The target was a DUF1416 domain-containing protein from Actinomycetes. Its binding site combined beta strands, bearing aromatic and charged side chains, with neighbouring loops and the N-terminal segment.

Target sequence: MTDGCGAPQQTAVAADEDTNGQVVVAGKVTGGDGPLGGAYVRLLNADGEFAGEVQASPEGDFRFYAAPGSWTVRALHRTGNGEASVSAEGPGVHQVAIAVA

Starting minibinder, 92 residues: MRVKIIIGKDGKVLEEEVIEVKTNESPVNAFAGIKELPHYFMMQNPPEKDENGNLVMTIIFKPRFEVEVSDEEAKRVFKRIVERIREWAKSQ

A model of the two together, with the target as the first chain:
């Protein structure tokens, strides 16, 4: 089914990608056999509030355009969950890896 | 920067707003914590510069696959998101 909203698919973010002054929280979800596609990745702010959620790419990639501050990303998959936190205090790509156990 | 906010459902756009802001910072903290927000995926296009060098960020909300949301509820949640972003934009 064609998505008429124009919703983009998640893609990998290079560490040196030009973010146009944005704070980017990006990374890869992995499981026991390497990259784990299709996990839901949610973004929580410093106060623990839900800010958004994407579905990771088939290769496990995700990205969020966020704000300066501390962020938590939580991966949810039927095979297990994982979580990682990052201090993203300035523009640029802030990479996180989330291992699902 | 321009923030283009869209809420869609069933492959169509229900509502769309464009908000001018004085910062290039993403508005995600402005709408964080809205009670109904976990019922939606949030997708963000990479910000792009237009022909005049103005940055445009598009943020799209869609109901999760497992959640049934009426058009009326989606529009109500959208209004709350937009209100939060407009208030945040004034404080910039």
């Amino acid at each position: 089914m064609t998505d008429g909203c124009g919703a983009p698919q998640q893609t990998a973010v290079a560490a040196d990608e030009d973010t146009n002054g944005q704070v980017v929280v990006a990374g890869k979800v992995t499981g026991g056999d390497g990259p784990l596609g299709g996990a839901y990745v949610r973004l929580l702010n410093a106060d623990g509030e839900f800010a958004g959620e994407v579905q990771a790419s088939p290769e496990g990639d995700f990205r969020f355009y966020a704000a300066p501050g501390s962020w938590t990303v939580r991966a949810l998959h039927r095979t297990g969950n994982g979580e990682a936190s990052v201090s993203a205090e300035g523009p640029g790509v802030h990479q996180v890896a989330i291992a699902v156990a | 920067m321009r923030v283009k906010i869209i809420i869609g459902k069933d492959g169509k756009v229900l509502e769309e707003e464009v908000i001018e802001v004085k910062t290039n910072e993403s508005p995600v903290n402005a709408f964080a914590g809205i009670k109904e927000l976990p019922h939606y995926f949030m997708m963000q296009n990479p910000p792009e510069k237009d022909e005049n060098g103005n940055l445009v960020m598009t943020i799209i909300f869609k109901p999760r696959f497992e959640v049934e949301v009426s058009d009326e509820e989606a529009k109500r949640v959208f209004k709350r998101i937009v209100e939060r972003i407009r208030e945040w934009a004034k404080s910039q």

All structures and binding effects described here were computed, and none was measured. At the start, the binder's third strand lay against target E53 and Y65, its fourth strand met the N-terminal segment, and loop residues reached target F50, A66 and W71. Each variant was made from the best binder so far, called the current lead, and compared with it.

## Variant 1: position 66

Owing to the substitution of E to H at position 66, the predicted complex weakened. The loop glutamate had only grazed target Y40, and histidine found no lasting partner, so the contacts did little to explain the loss.

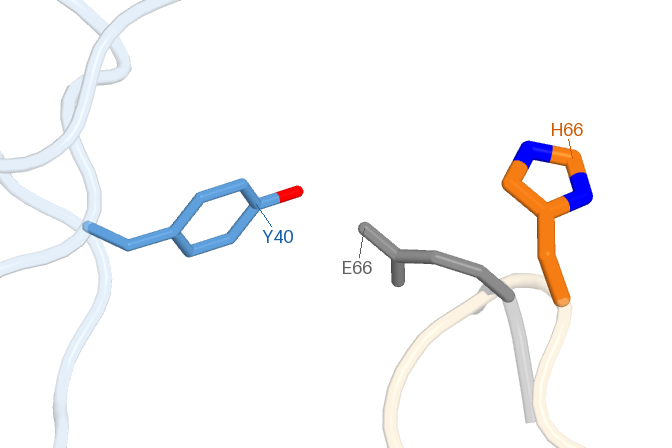
E to H at position 66, with the old side chain gray, the new one orange and target Y40 blue. Throughout, dashed lines are the polar contacts of just the one model drawn; only those that persist from model to model count as bonds in the text.

## Variant 2: position 44

The consequence of Q to D at position 44 was weaker predicted binding. Both third-strand residues rested against target Y65 and hydrogen-bonded to its backbone. With those contacts preserved, the cost may have come from aspartate's charge or shorter reach.

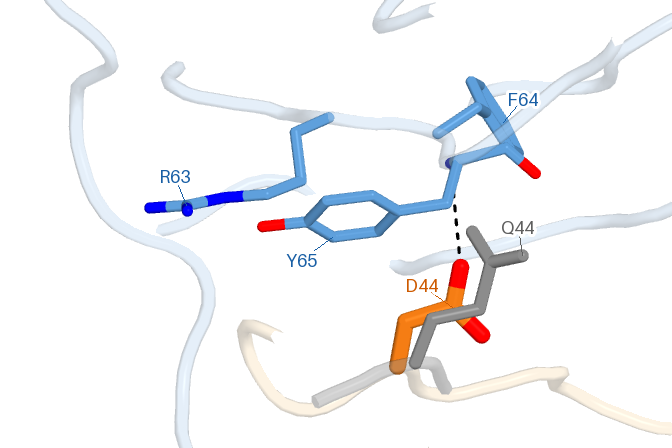
Q to D at position 44, beside target F64 and Y65.

## Variant 3: position 44

For the variant with Q to L at position 44, the predicted strength of binding shrank. Leucine touched target F64 as well as Y65 but lost the hydrogen bond, which the added nonpolar contact apparently could not replace.

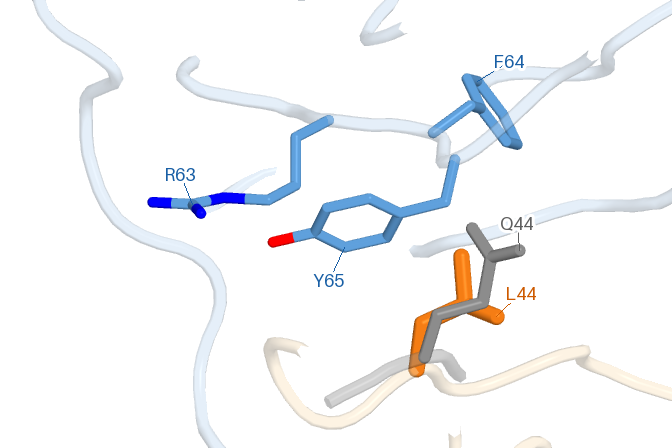
Q to L at position 44, beside target F64 and Y65.

## Variant 4: position 46

With P to Y at position 46, the binder's modelled hold tightened greatly, and this variant became the current lead. Proline had rested on target Y65, whereas tyrosine lay against target P8 and hydrogen-bonded to the backbone of G6. Binder F31 gained contact with target F50, and binder M42 lost its backbone pairing with target E53. Proline lacks an amide hydrogen and restricts the backbone, so replacing it may have let the third strand settle differently.

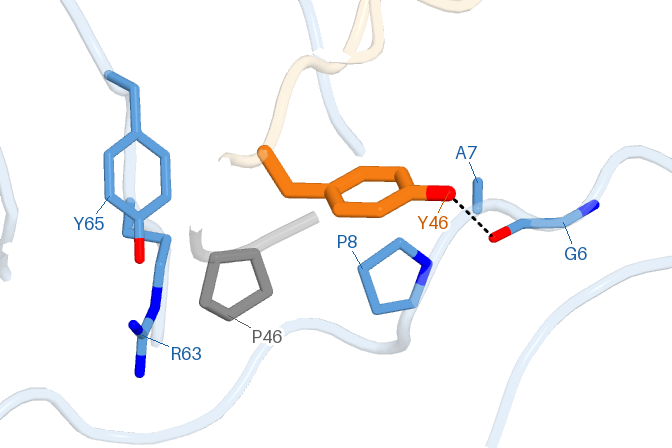
P to Y at position 46, with target G6, P8 and Y65.

## Variant 5: positions 29, 45 and 49

Owing to N to D at position 29, N to P at position 45 and K to W at position 49, the predicted complex weakened sharply. Binder D29 kept the hydrogen bond to target N45, and W49 met target N20 and Q22. In the current lead, binder N45 bonded to the backbone of target Y65, and proline lost that bond. This was a plausible cause, though not an isolated one.

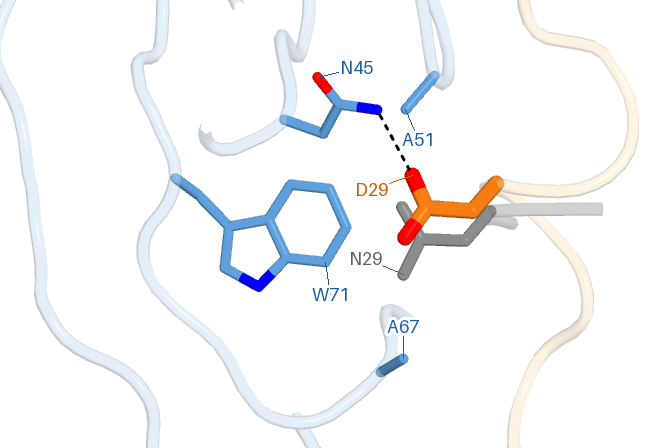
N to D at position 29, near target N45 and W71.

## Variant 6: position 65

The consequence of F to E at position 65 was weaker computed binding. This loop phenylalanine had leaned on target Y40, which glutamate scarcely reached. A carboxylate was probably a poor replacement for a ring against that aromatic surface.

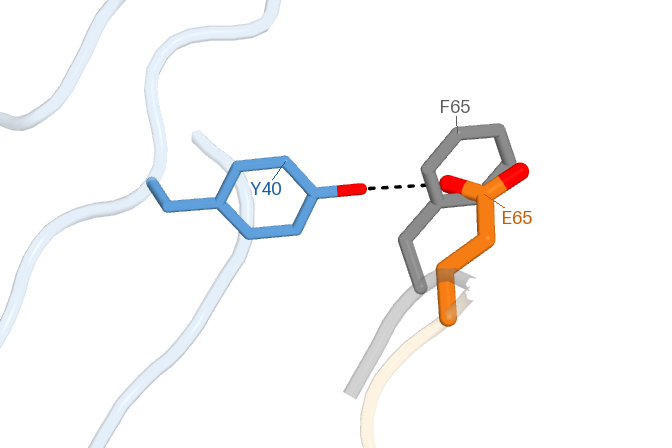
F to E at position 65, beside target Y40.

## Variant 7: positions 42, 45 and 47

For the variant with M to R at position 42, N to D at position 45 and P to L at position 47, predicted binding strength fell steeply. Arginine formed a salt bridge with target E53 and a hydrogen bond to Y40, but gave up methionine's contacts with target V54 and Q55. Aspartate kept the bond to target Y65, and leucine added target N20. The new polar contacts did not rescue this set of third-strand substitutions.

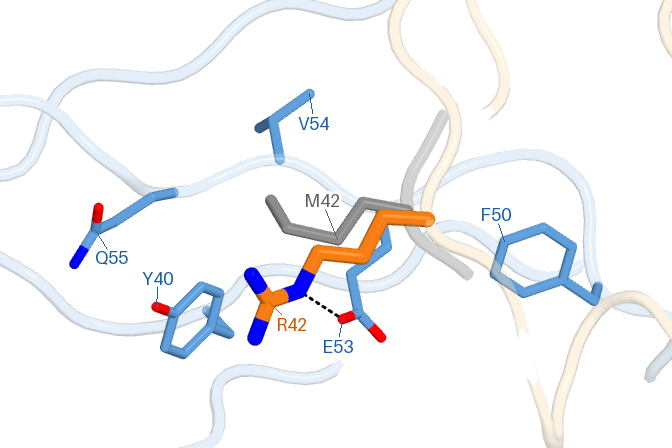
M to R at position 42, with target Y40, E53, V54 and Q55.

## Variant 8: position 45

With N to D at position 45 alone, the predicted hold loosened. Its contacts with target Y65 survived, suggesting a cost from the charge or from packing lost elsewhere, including binder F31 against target F50.

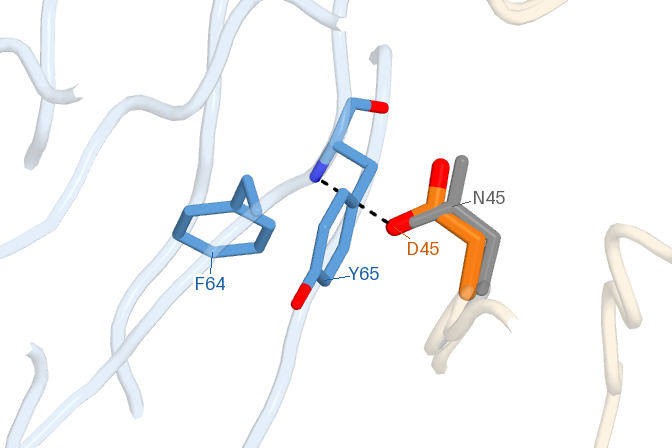
N to D at position 45, beside target F64 and Y65.

## Variant 9: position 28

Owing to V to I at position 28, the modelled complex weakened greatly. This loop residue kept target A66 and W71 and added L43 and A51, but the binder shifted and lost hydrogen bonds to target N45 and R42. The larger beta-branched side chain may have fitted only by displacing its surroundings.

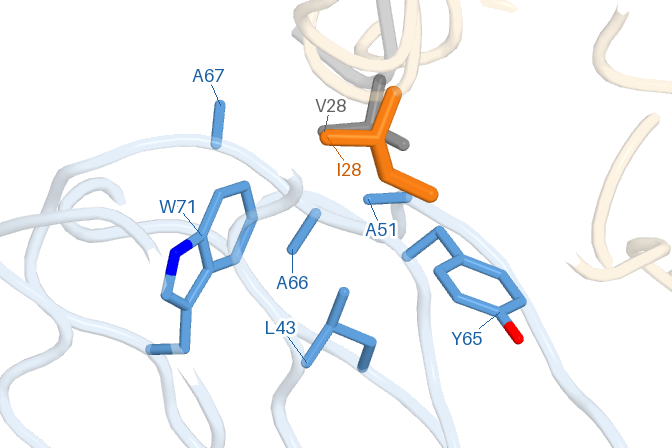
V to I at position 28, among target L43, A51, A66 and W71.

## Variant 10: position 60

The consequence of I to H at position 60 was much weaker predicted binding. From the fourth strand, isoleucine had covered target C5, G6 and A7. Histidine lost target G6, as did binder Y46, suggesting that a flat, polar ring supported this segment poorly.

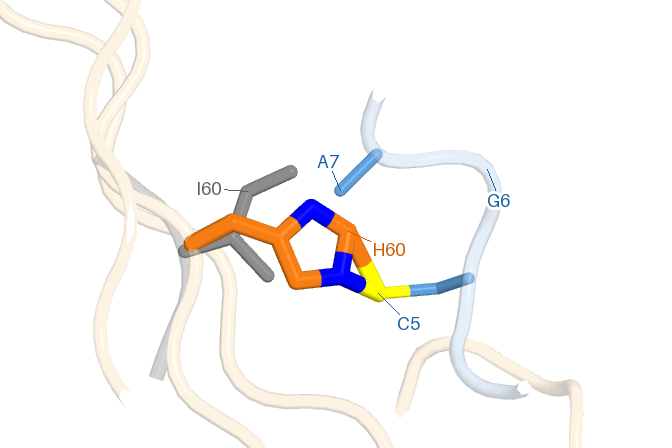
I to H at position 60, against target C5, G6 and A7.

## Variant 11: positions 28, 47 and 62

For the variant with V to L at position 28, P to L at position 47 and K to W at position 62, predicted binding strength grew, and all three substitutions entered the current lead. Binder L28 kept target A66 but left W71, while binder L47 kept target Y65 and exchanged Q22 for N20. On the fourth strand, tryptophan replaced a salt bridge to target D3 with packing against it. The gain could not be assigned to any one substitution.

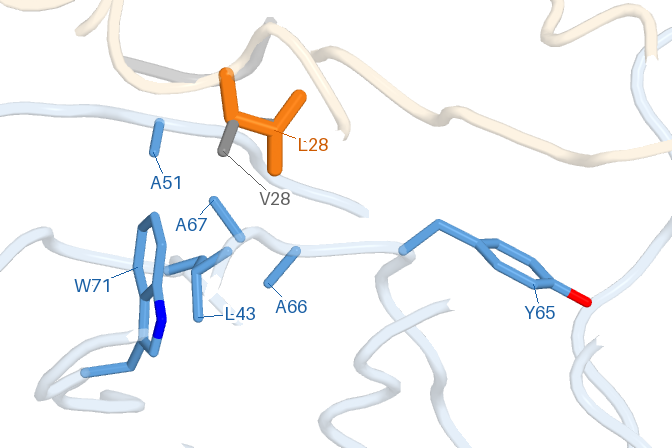
V to L at position 28, near target A66 and W71.

## Variant 12: positions 24, 47 and 57

With N to D at position 24, L to Y at position 47 and M to K at position 57, the predicted hold loosened drastically. Binder N24 had made a backbone hydrogen bond to target Q22, and binder L47 and M57 had both touched target Y65. The new complex could not be modelled reliably, leaving no contacts to interpret.

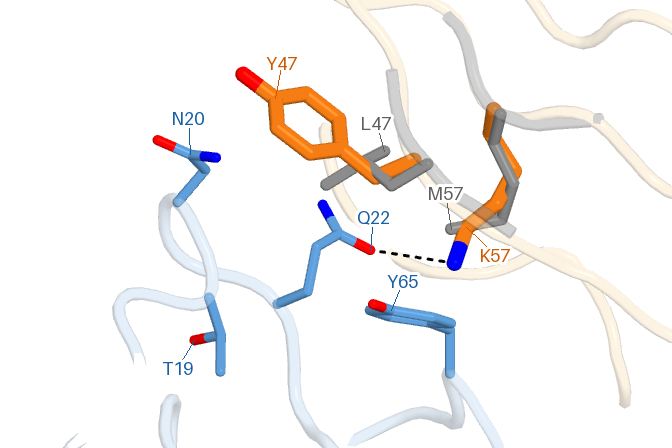
L to Y at position 47 and M to K at position 57, with target N20, Q22 and Y65.

## Variant 13: positions 25, 32 and 47

Owing to E to K at position 25, A to I at position 32 and L to V at position 47, the computed complex weakened greatly. Lysine lost glutamate's contacts with target A67 and P68, while valine retained target Y65. Isoleucine spread onto target N45 and A51, and binder N29 lost its hydrogen bond to that asparagine, perhaps through crowding in the loop.

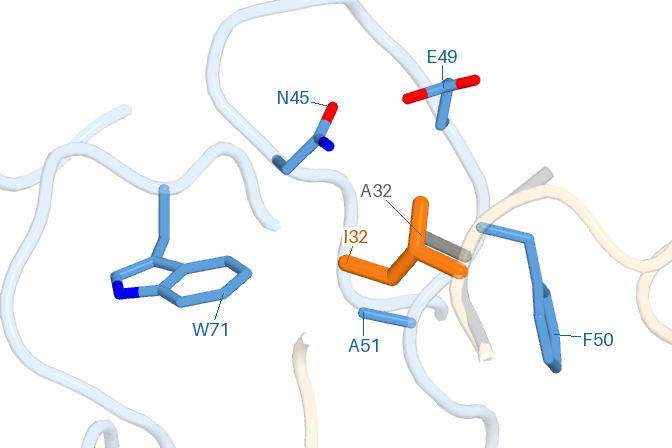
A to I at position 32, with target N45, E49 and A51.

## Variant 14: positions 25, 28 and 43

The consequence of E to D at position 25, L to V at position 28 and M to V at position 43 was far weaker predicted binding. Aspartate lost target A67, and binder V28 traded target A66 for A51 and W71. Binder V43 preserved contact with target F50 and G52 and backbone pairing with E53. Shortening three side chains together may have slackened the fit.

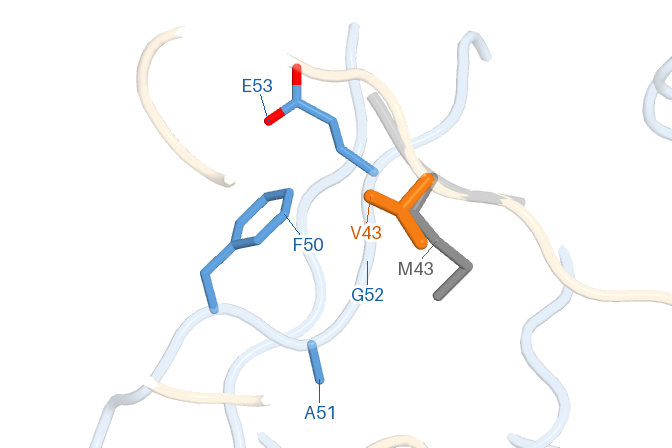
M to V at position 43, against target F50, G52 and E53.

## Variant 15: positions 12, 37 and 44

For the variant with K to M at position 12, L to E at position 37 and Q to Y at position 44, predicted binding strength shrank. Position 12, on the second strand, had little contact to lose, but glutamate gave up leucine's packing against target F50. Tyrosine added target C5 and A7 and bonded to the target backbone at Q55 instead of P8. Either of the last two substitutions could have contributed.

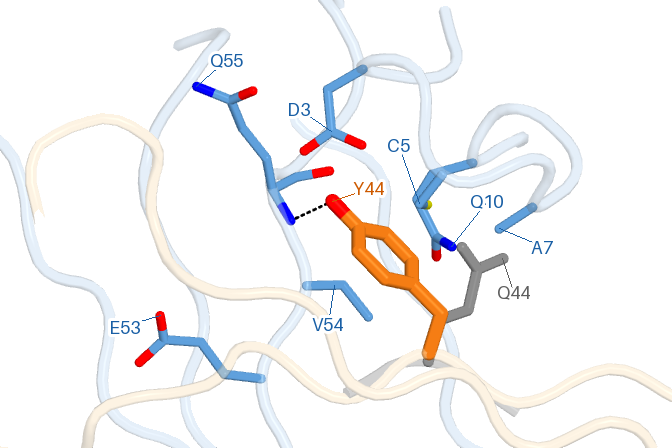
Q to Y at position 44, with target C5, A7, V54 and Q55.

## Variant 16: positions 26, 38 and 43

With S to P at position 26, P to S at position 38 and M to F at position 43, the modelled hold loosened severely. Phenylalanine kept methionine's contacts and added target A51. The two loop positions lost their hydrogen bonds to target Y65 and R42 respectively, a possible source of the damage.

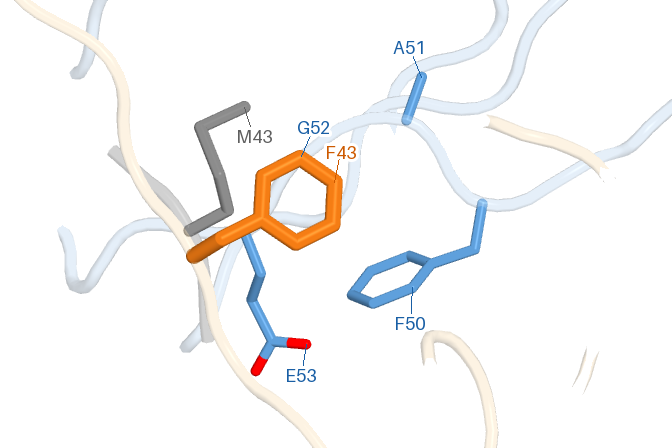
M to F at position 43, against target F50, A51, G52 and E53.

## Variant 17: position 44

After Q to L at position 44, the predicted complex stayed about as stable as before. In the current lead, glutamine touched target V54 and bonded to the backbone of P8, whereas leucine touched target A7. The same substitution had been costly in variant 3, probably because position 44 then supplied a bond to target Y65.

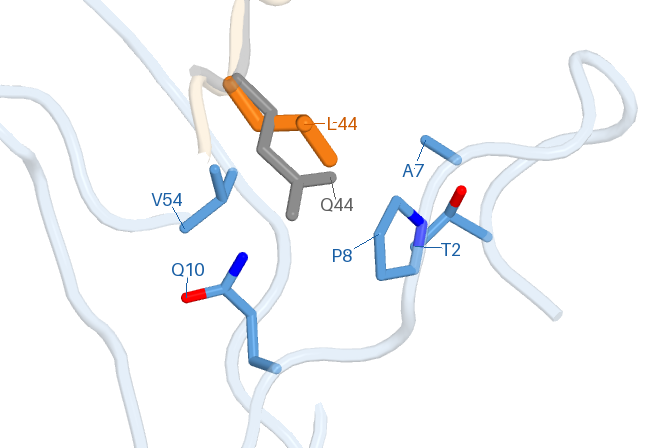
Q to L at position 44, near target A7, P8 and V54.

## Variant 18: position 44

The consequence of Q to R at position 44 was weaker predicted binding. Arginine retained glutamine's contacts, reached target A7 and Q10, and formed a salt bridge with target D3. These added contacts left the decline unexplained.

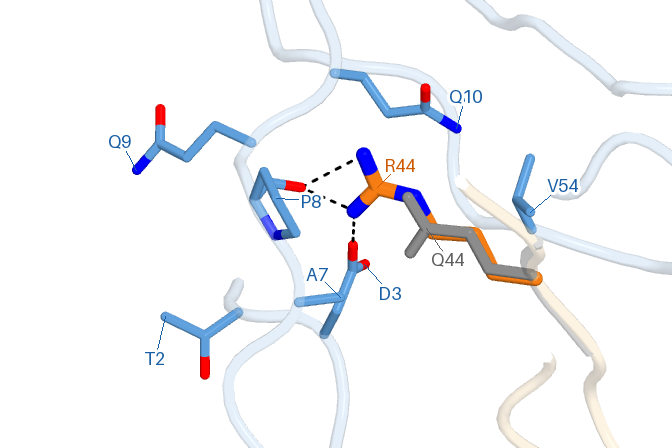
Q to R at position 44, with target D3, A7, P8 and Q10.

## The resulting design

The best design was variant 11, predicted to bind far better than the starting binder. It carried P to Y at position 46, V to L at position 28, P to L at position 47 and K to W at position 62.

Final sequence: MRVKIIIGKDGKVLEEEVIEVKTNESPLNAFAGIKELPHYFMMQNYLEKDENGNLVMTIIFWPRFEVEVSDEEAKRVFKRIVERIREWAKSQ

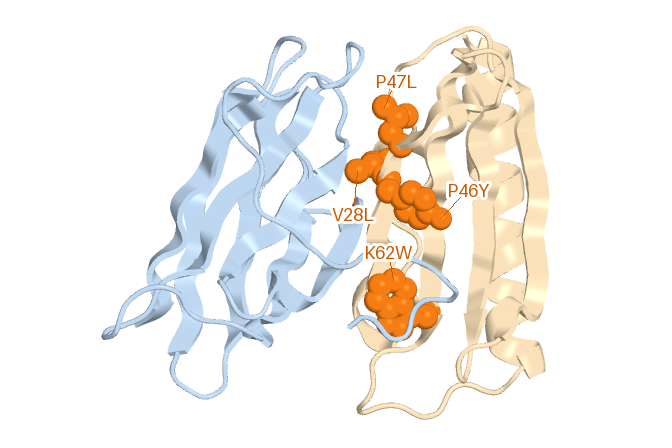
The final complex, with the target pale blue, the binder pale orange and side chains that differ from the start as orange spheres.

The predictions favored an interface built around the binder's third strand. Binder M42 lay against target Y40 and V54, binder M43 paired with the backbone of target E53, and a neutral asparagine at position 45 bonded to target Y65. Tyrosine at position 46, facing target A7 and P8, gave the only gain traced to a single substitution.

Around this strand, the models preferred isoleucine at position 60 against the target's N-terminal segment and an aromatic ring at position 65 against target Y40. Leucines at positions 28 and 47 and tryptophan at position 62 were favored as a group. Variants that lost the loop hydrogen bonds of binder S26, N29 or P38 fared poorly, although other changes always accompanied those losses.

The predictions argued against acidic residues at binder positions 44, 45 and 65, arginine at 44, histidine at 60 and isoleucine at 28. Overall, they favored well-fitted nonpolar side chains and preserved hydrogen bonds over extra salt bridges or additional contact alone.